Q: The target is a MoaD/ThiS family protein from an unclassified Brevundimonas, with this sequence: MGPYTLTVFYKGQPGVAETAHATRAPEVLAKIAELLEKHKGCERIRVSSLNAHLFTVDCHGNTVEE

The starting nanobody, numbered sequentially along its chain, is: ELQLVESGGGLVQAGGSLTVSCAASGFTFRRYDLGWSRQAPGKERELVAGINPLGMIDYADTVKGRFTISRDNAKNTLYLQMNSLKPEDTAMYYCARRKLTIGGSWDNVDYWGQGTQVTVSG

Structure prediction before any mutation:
């Protein structure tokens, strides 16, 4: 897997609230936990690799359909 | 409609091998954490193996080195290859869609399949 991008979104706000990066798969899980703590109340975190969407989680860390 | 349909169970001799499969539909397969659990008569259902959308895999200690989980995202199919089978592996095997595990604290399964029986004799 190539470099991972994590993008944070809030309900009702256009655009990305934060973009974060990870190199390896375990770092992705750790980064999601970090972002959920930093962004309490975010709507979702979108995870992509090489600009392809991999999955999205809600503010509780559960996978959701977009 | 969301469906998880297991197949490939059967009777096998101890020391033998068997592959069970789970056909999934009604959701975007590649985006979910998926797994196999099993339940033997009179016992609680236990996690056997899981695979997440990042390709990270986990196994129960009792099956490490003998079982291999895999997924084919093009066919929306989850597999469990079981080698060196023992009588204690006898159980109903269930495909599961799991909530993603983050930070070691998580809720596990949001949908169960109907199961496929694996019986290991001798």
């Amino acid at each position: 897997m190539g470099p991972y991008t994590l993008t944070v979104f809030y309900k009702g706000q256009p655009g990305v609230a934060e973009t974060a990066h990870a190199t390896r798969a375990p770092e992705v899980l750790a980064k999601i936990a970090e972002l959920l703590e930093k962004h309490k109340g975010c709507e979702r975190i979108r995870v992509s690799s090489l600009n392809a969407h991999l999955f999205t989680v809600d503010c509780h860390g559960n996978t959701v359909e977009e | 409609e969301l469906q998880l349909v297991e197949s490939g169970g059967g009777l096998v001799q101890a020391g033998g091998s068997l592959t069970v499969s789970c056909a999934a539909s009604g959701f975007t397969f590649r985006r979910y954490d998926l797994g196999w659990s099993r339940q033997a008569p009179g016992k609680e259902r236990e996690l056997v193996a899981g695979i997440n959308p990042l390709g990270m895999i986990d196994y129960a200690d009792t099956v490490k080195g003998r079982f291999t989980i895999s997924r084919d995202n093009a066919k929306n199919t989850l597999y469990l290859q079981m080698n060196s089978l023992k009588p204690e592996d006898t159980a109903m095997y269930y495909c599961a869609r799991r909530k993603l595990t983050i930070g070691g604290s998580w809720d596990n399964v949001d949908y169960w399949g109907q199961g496929t029986q694996v019986t290991v004799s001798g």

A: All the structures and binding outcomes here are computed predictions, and none has been checked by experiment.

Q: What do K99L and L100E, both in the binder's CDR3, do in the first trial?

A: The variant is expected to be a much weaker binder. In the parent sequence, Lys99 rests against the target's Asn62, and Leu100 against its Leu29 and Phe55. A charged glutamate probably suits that hydrophobic patch poorly, but the variant has no reliable pose to show its new contacts.

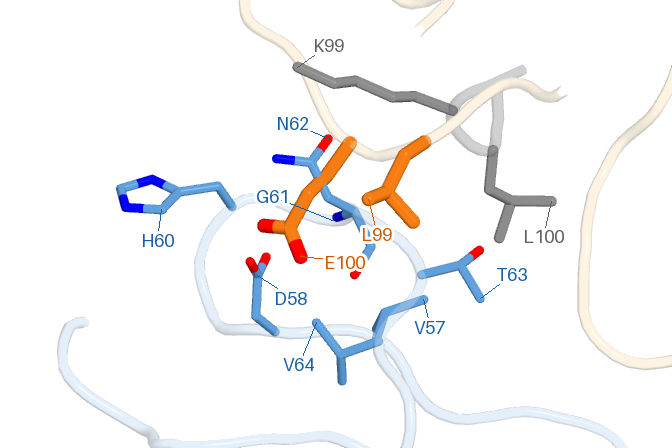
K99L and L100E are laid onto the parent's pose near target His60, Gly61 and Asn62, with old side chains gray, new ones orange and target residues blue. Dashes in these pictures mark polar contacts in a single prediction; the description keeps to bonds found in a majority of the models.

Q: How about T28V in CDR1, together with L100F?

A: This is expected to be a weaker binder. Thr28 hydrogen-bonds to the target's Glu65 through both backbone and side chain, and valine has a similar shape but no hydroxyl. Phenylalanine keeps position 100 hydrophobic while adding bulk. The new arrangement is uncertain, and either substitution could be responsible.

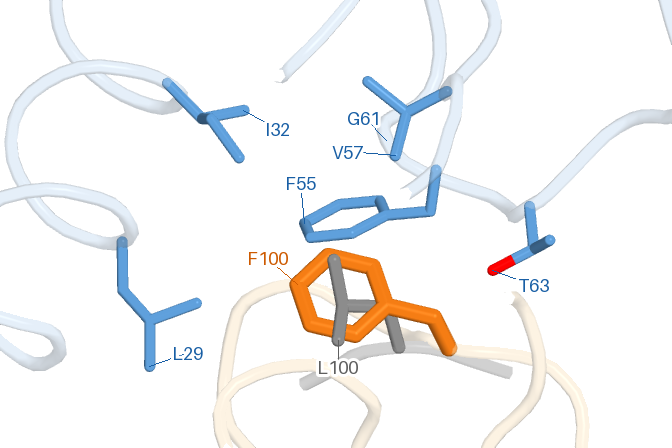
L100F is shown with target Leu29, Ile32 and Phe55.

Q: And L100Y, paired with F27N in CDR1?

A: Again a weaker binder is expected, with no dependable placement on the target. Tyrosine puts a larger, more polar group in place of the binder's Leu100. Phe27 only grazes target Glu65, so any cost of replacing it may come from losing hydrophobic support within the nanobody itself.

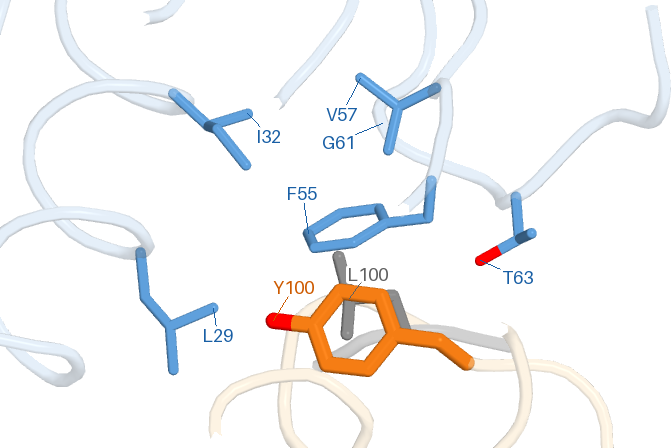
L100Y appears beside target Leu29, Phe55 and Val57.

Q: What happens with Y32V in CDR1 and M56D in CDR2?

A: The pair is expected to make a far weaker binder. Tyr32 lies against target Thr63 and Glu65 and hydrogen-bonds to the latter, which a valine side chain cannot do. Met56 covers the target's Ala25, Pro26 and Leu29, a nonpolar surface unlikely to welcome aspartate. Both explanations are inferred from the parent, since the variant's contacts are unresolved.

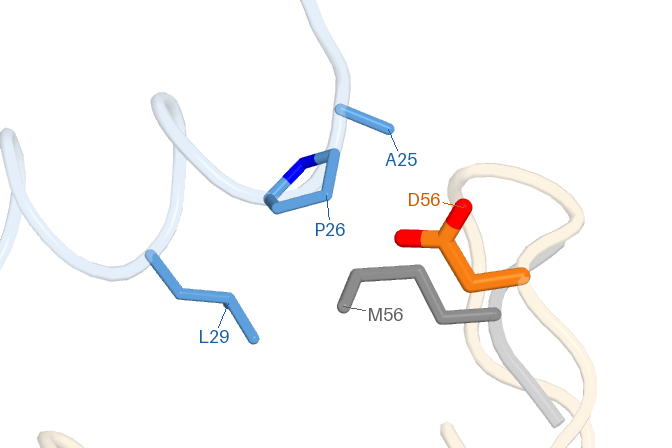
M56D is drawn with target Ala25, Pro26 and Leu29.

Q: What if position 56 takes a hydrophobic substitution, M56I, alongside F27N?

A: That too is expected to be a much weaker binder, and its position is unclear. Isoleucine is shorter than methionine and branches near the backbone, so it may not reach across the same target patch. Its effect cannot be separated from that of F27N.

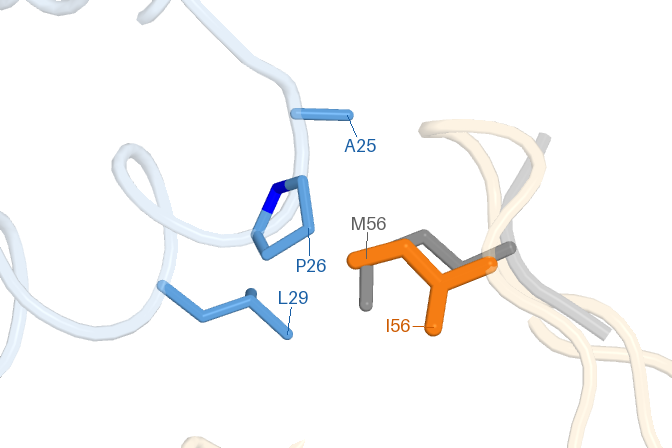
Target Ala25, Pro26 and Leu29 accompany the M56I substitution.

Q: How does Y32N with M56V fare?

A: A weaker binder is expected. Asparagine can form hydrogen bonds but lacks tyrosine's ring and its reach toward target Glu65, while valine offers less packing surface than methionine. Shortening both side chains plausibly loosens the fit, though no trustworthy model of the complex confirms it.

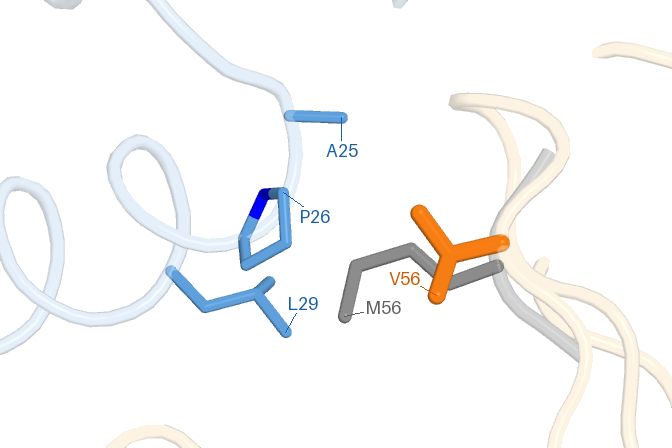
M56V is seen next to target Ala25, Pro26 and Leu29.

Q: The next trial combines R30A in CDR1 with L54V in CDR2. What is the result?

A: It is expected to be a far weaker binder, without a settled pose. The binder's Leu54 normally nestles among the target's Tyr4, Ala25, Val28, Leu29 and Phe55, and valine may underfill that hydrophobic pocket. Alanine also removes the Arg30 side chain, which hydrogen-bonds to the backbone of target His53.

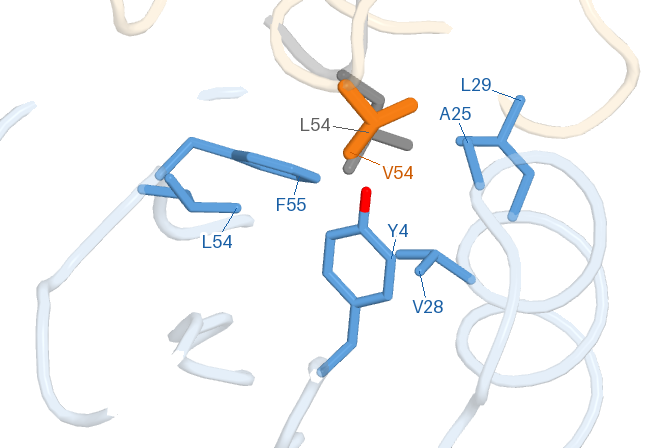
L54V is shown among target Tyr4, Ala25, Val28, Leu29 and Phe55.

Q: What about a larger residue there, L54W, with T28I?

A: The expectation is a much weaker binder. Tryptophan may be too big for the pocket that leucine occupies, and isoleucine lacks the hydroxyl that Thr28 offers to target Glu65. The prediction leaves the new contacts undetermined, so crowding is only a possibility.

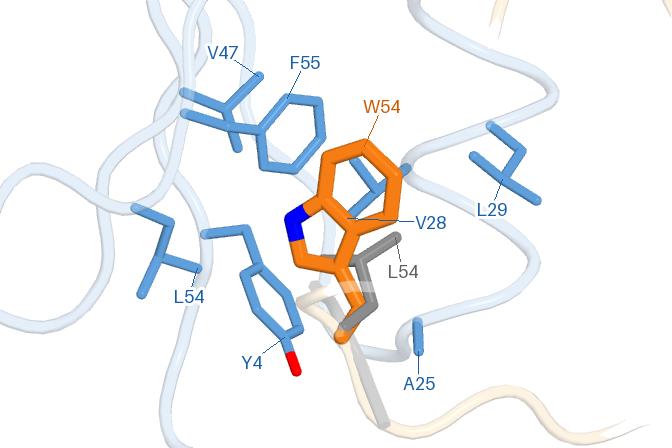
L54W is overlaid on the parent's pose with target Tyr4, Val28, Leu29 and Phe55.

Q: What comes of T28N and K99F?

A: Together they are expected to give a far weaker binder, with no clear docking position. Asparagine is polar but may not reproduce threonine's bonding geometry with target Glu65. Phenylalanine replaces a flexible, charged lysine with a rigid ring, perhaps a poor neighbor for the target's polar Asn62.

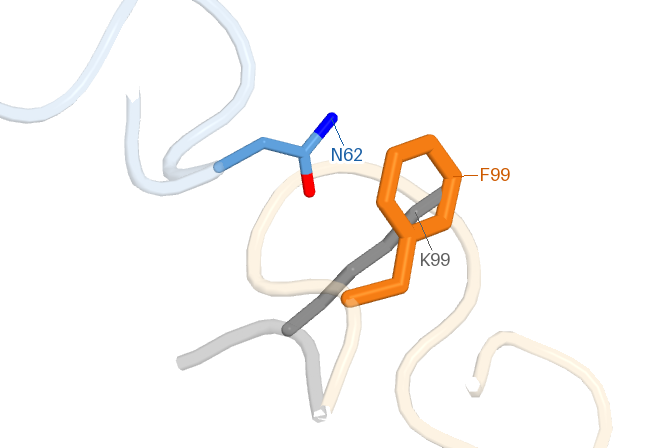
K99F is placed on the parent's pose beside target Asn62.

Q: And L54S with L100N?

A: This variant is expected to be a much weaker binder. Both leucines touch the target's Leu29 and Phe55 in the parent sequence, and both become polar. Serine would probably leave the pocket largely empty, but the variant cannot be placed reliably and neither substitution is tested alone.

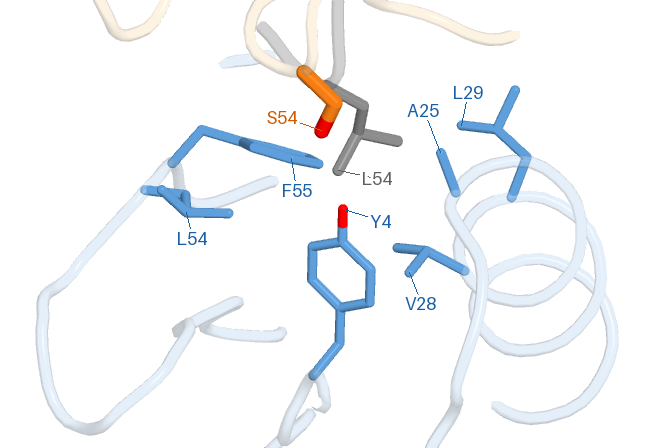
L54S is superimposed on the parent's pose amid target Tyr4, Val28, Leu29 and Phe55.

Q: What do R30T and the CDR2 substitution P53N do?

A: A far weaker binder is expected here as well, with uncertain contacts. Threonine may be too short to reach the backbone of target His53 as Arg30 does. Pro53 sits against target Phe55, and asparagine would give up both its nonpolar ring and its restraint on the loop.

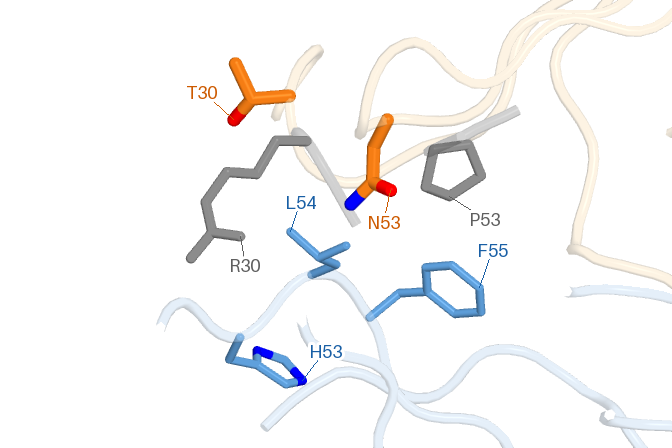
P53N and R30T are drawn with the target's His53, Leu54 and Phe55.

Q: How does Y32R with L54Y turn out?

A: It is expected to be a much weaker binder. Arginine could in principle pair with target Glu65, as a substitute for Tyr32's hydrogen bond, but no credible pose emerges to support that. Tyrosine at binder position 54 brings bulk and a hydroxyl to a pocket that seems to prefer leucine.

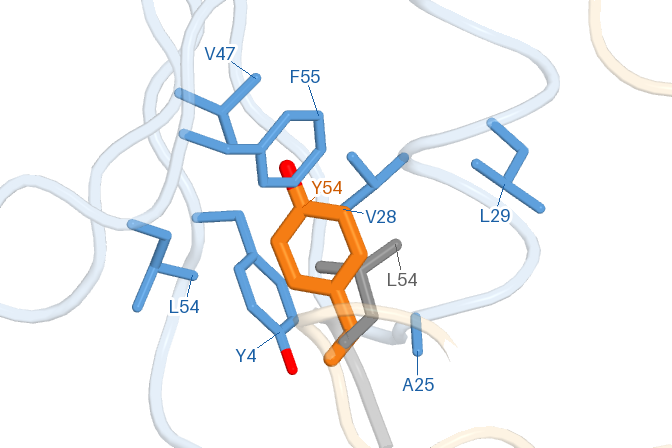
L54Y is laid onto the parent's pose near target Tyr4, Val28, Leu29 and Phe55.

Q: What about R31A in CDR1 with T101V in CDR3?

A: This is expected to be a much stronger binder, and it becomes the parent sequence. Arg31 has a salt bridge to target Glu65, a hydrogen bond to His53 and packing against His53 and Phe55. Alanine keeps only the Phe55 contact. However, where Thr101 merely brushes target Leu29, Val101 packs against the target's Phe55 and Val57 and forms a backbone-to-backbone hydrogen bond with its Gly61. The binder's Arg30 also gains a bond to the backbone of target Leu54.

Valine may let CDR3 settle onto the hydrophobic surface, and the smaller alanine may make room, though the credit cannot be divided. The salt bridge, at least, appears dispensable in this combination.

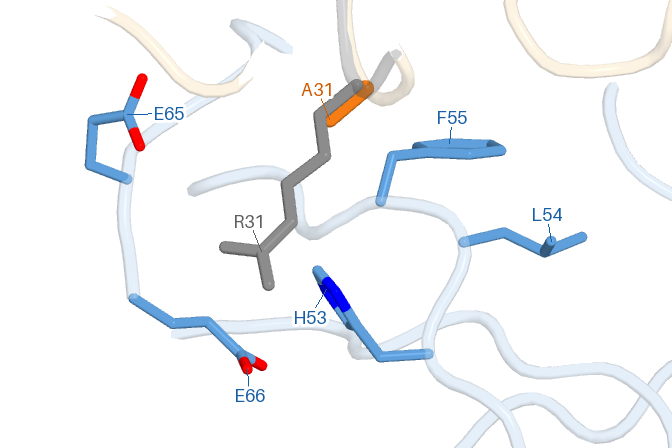
R31A is shown with target His53, Phe55 and Glu65.

Q: On that new parent sequence, what do P53I and the CDR3 substitution I102F do?

A: They are expected to produce a far weaker binder, whose placement is unresolved. Pro53 contacts target Phe55, and Ile102 meets Ile32 and Ala33 on the target's helix. Both replacements are hydrophobic, so the problem may be shape, through an altered CDR2 turn or an oversized ring against the helix.

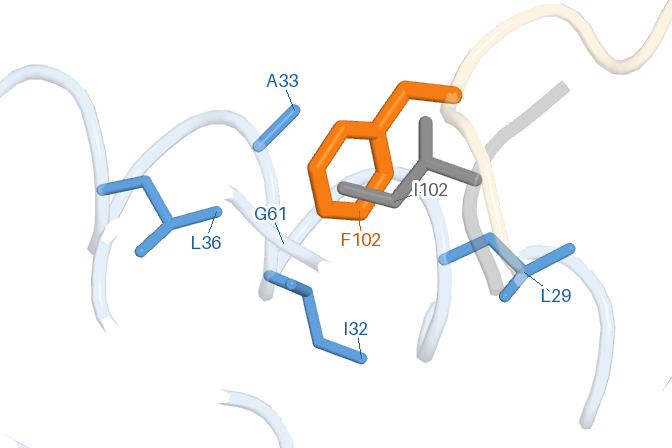
I102F appears with target Leu29, Ile32, Ala33 and Leu36.

Q: And Y32F with L54D?

A: A much weaker binder is expected. Phenylalanine retains Tyr32's ring but cannot make its side-chain hydrogen bond to target Glu65. Aspartate would bring a charge into the hydrophobic pocket around the binder's Leu54. That seems the larger cost on chemical grounds, but there is no reliable structure to check.

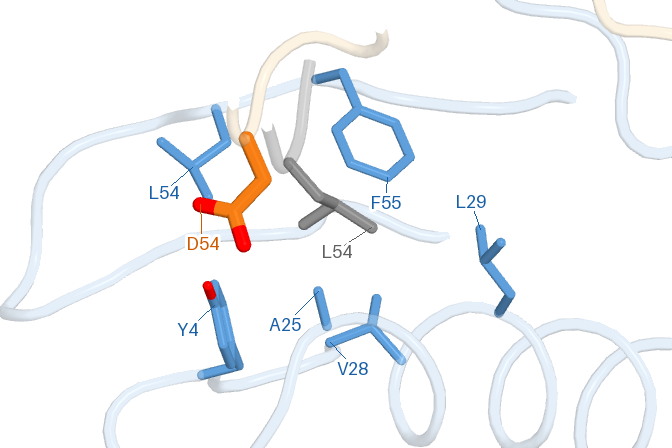
L54D is overlaid on the parent's pose among target Tyr4, Val28, Leu29 and Phe55.

Q: What happens when L54W is combined with R30S?

A: The result is expected to be a far weaker binder, again without a convincing pose. In this parent sequence, Arg30 hydrogen-bonds to the target's His53 side chain and to the backbone of its His53 and Leu54. Serine is unlikely to span those partners, and tryptophan may once more crowd the pocket.

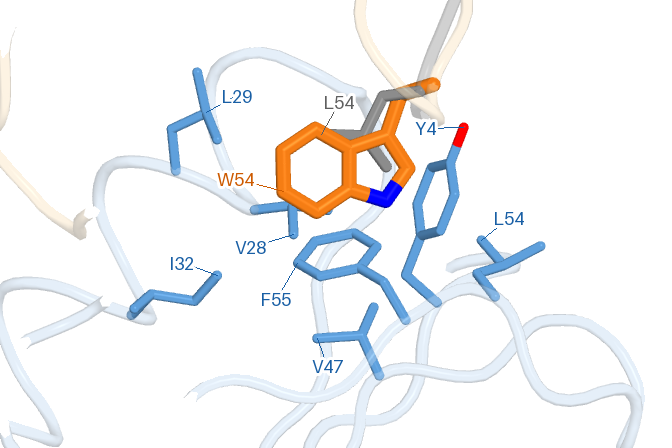
L54W is set onto the parent's pose with target Tyr4, Val28, Ile32 and Phe55.

Q: How do L100N and I102L fare together?

A: The variant is expected to be a stronger binder and takes over as the parent sequence. With Ala31 and Val101 present, Leu100 no longer lies on the target's Leu29 and Phe55, and only skims its loop at His60, Gly61 and Asn62. Asn100 engages that loop, hydrogen-bonding to the His60 backbone and to Asn62 while resting against Gly61. Leu102 keeps isoleucine's contacts with target Ile32 and Ala33 and adds Leu29, and the binder's Val101 now reaches Ile32 too.

Either substitution may drive the gain. L100N also features in an earlier variant predicted to bind far more weakly, but there it accompanies L54S and replaces a leucine in hydrophobic surroundings.

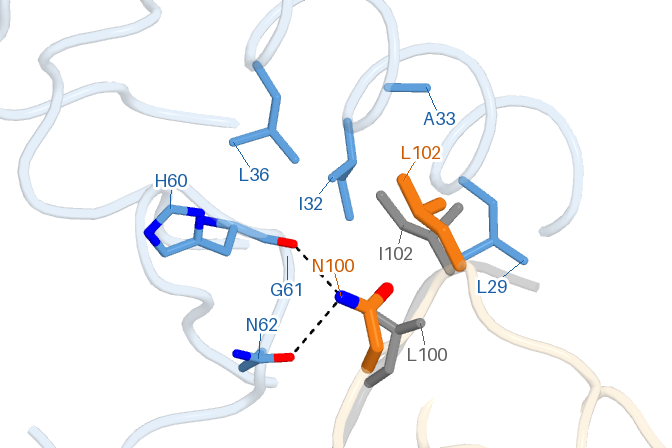
I102L and L100N are shown with target Leu29, Ile32, Ala33, His60, Gly61 and Asn62.

Q: What does L54F with M56I do?

A: It is expected to be a weaker binder, so the parent sequence stays. Phe54 still touches the target's Tyr4, Ala25, Val28 and Phe55 but loses Leu29. Ile56 keeps only target Pro26, giving up Ala25 and Leu29. The binder's Val101 meanwhile trades target Phe55 for Leu29. Poorer coverage of the helix by CDR2 is a plausible cause.

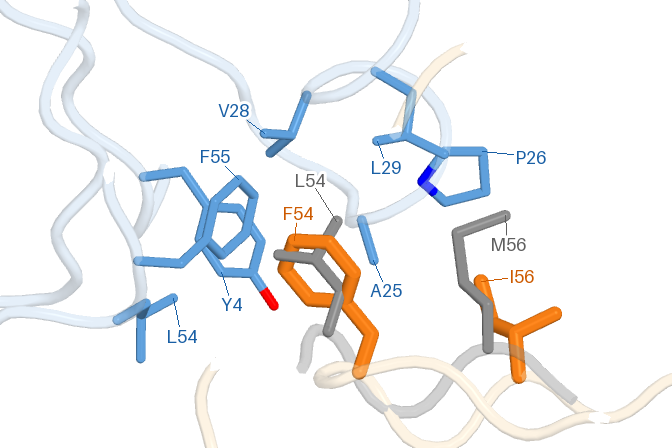
L54F and M56I are drawn with target Tyr4, Ala25, Pro26, Leu29 and Phe55.

Q: Which design is best overall?

A: The one carrying R31A, L100N, T101V and I102L, which has a confidently predicted interface and is expected to be a much stronger binder than the start. Its sequence is: ELQLVESGGGLVQAGGSLTVSCAASGFTFRAYDLGWSRQAPGKERELVAGINPLGMIDYADTVKGRFTISRDNAKNTLYLQMNSLKPEDTAMYYCARRKNVLGGSWDNVDYWGQGTQVTVSG

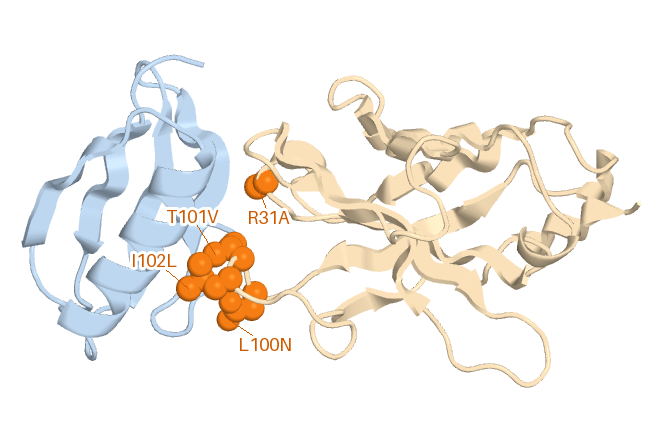
The whole final complex shows the target in pale blue, the binder in pale orange and the side chains that differ from the start as orange spheres.

Q: What does this target want from a binder?

A: The predictions favor moderately sized nonpolar side chains over the target's helix and its neighboring Phe55 and Val57. On the binder, that means Leu54 in the pocket, flanked by Pro53 and the long, flexible Met56, with Val101 and Leu102 from CDR3 and a small Ala31.

Around that core, they favor hydrogen bonds: Thr28 and Tyr32 to target Glu65, Arg30 to the target's His53 and Leu54, Asn100 to its His60 and Asn62, and the backbones of Lys99 and Val101 to its Thr63 and Gly61, respectively.

They disfavor smaller, polar or aromatic residues at binder position 54, shorter ones at 56, negative charges against the hydrophobic surface, and loss of the hydrogen-bonding side chains at 28, 30 and 32. Because every trial changes two residues, each of these single-position preferences remains an inference.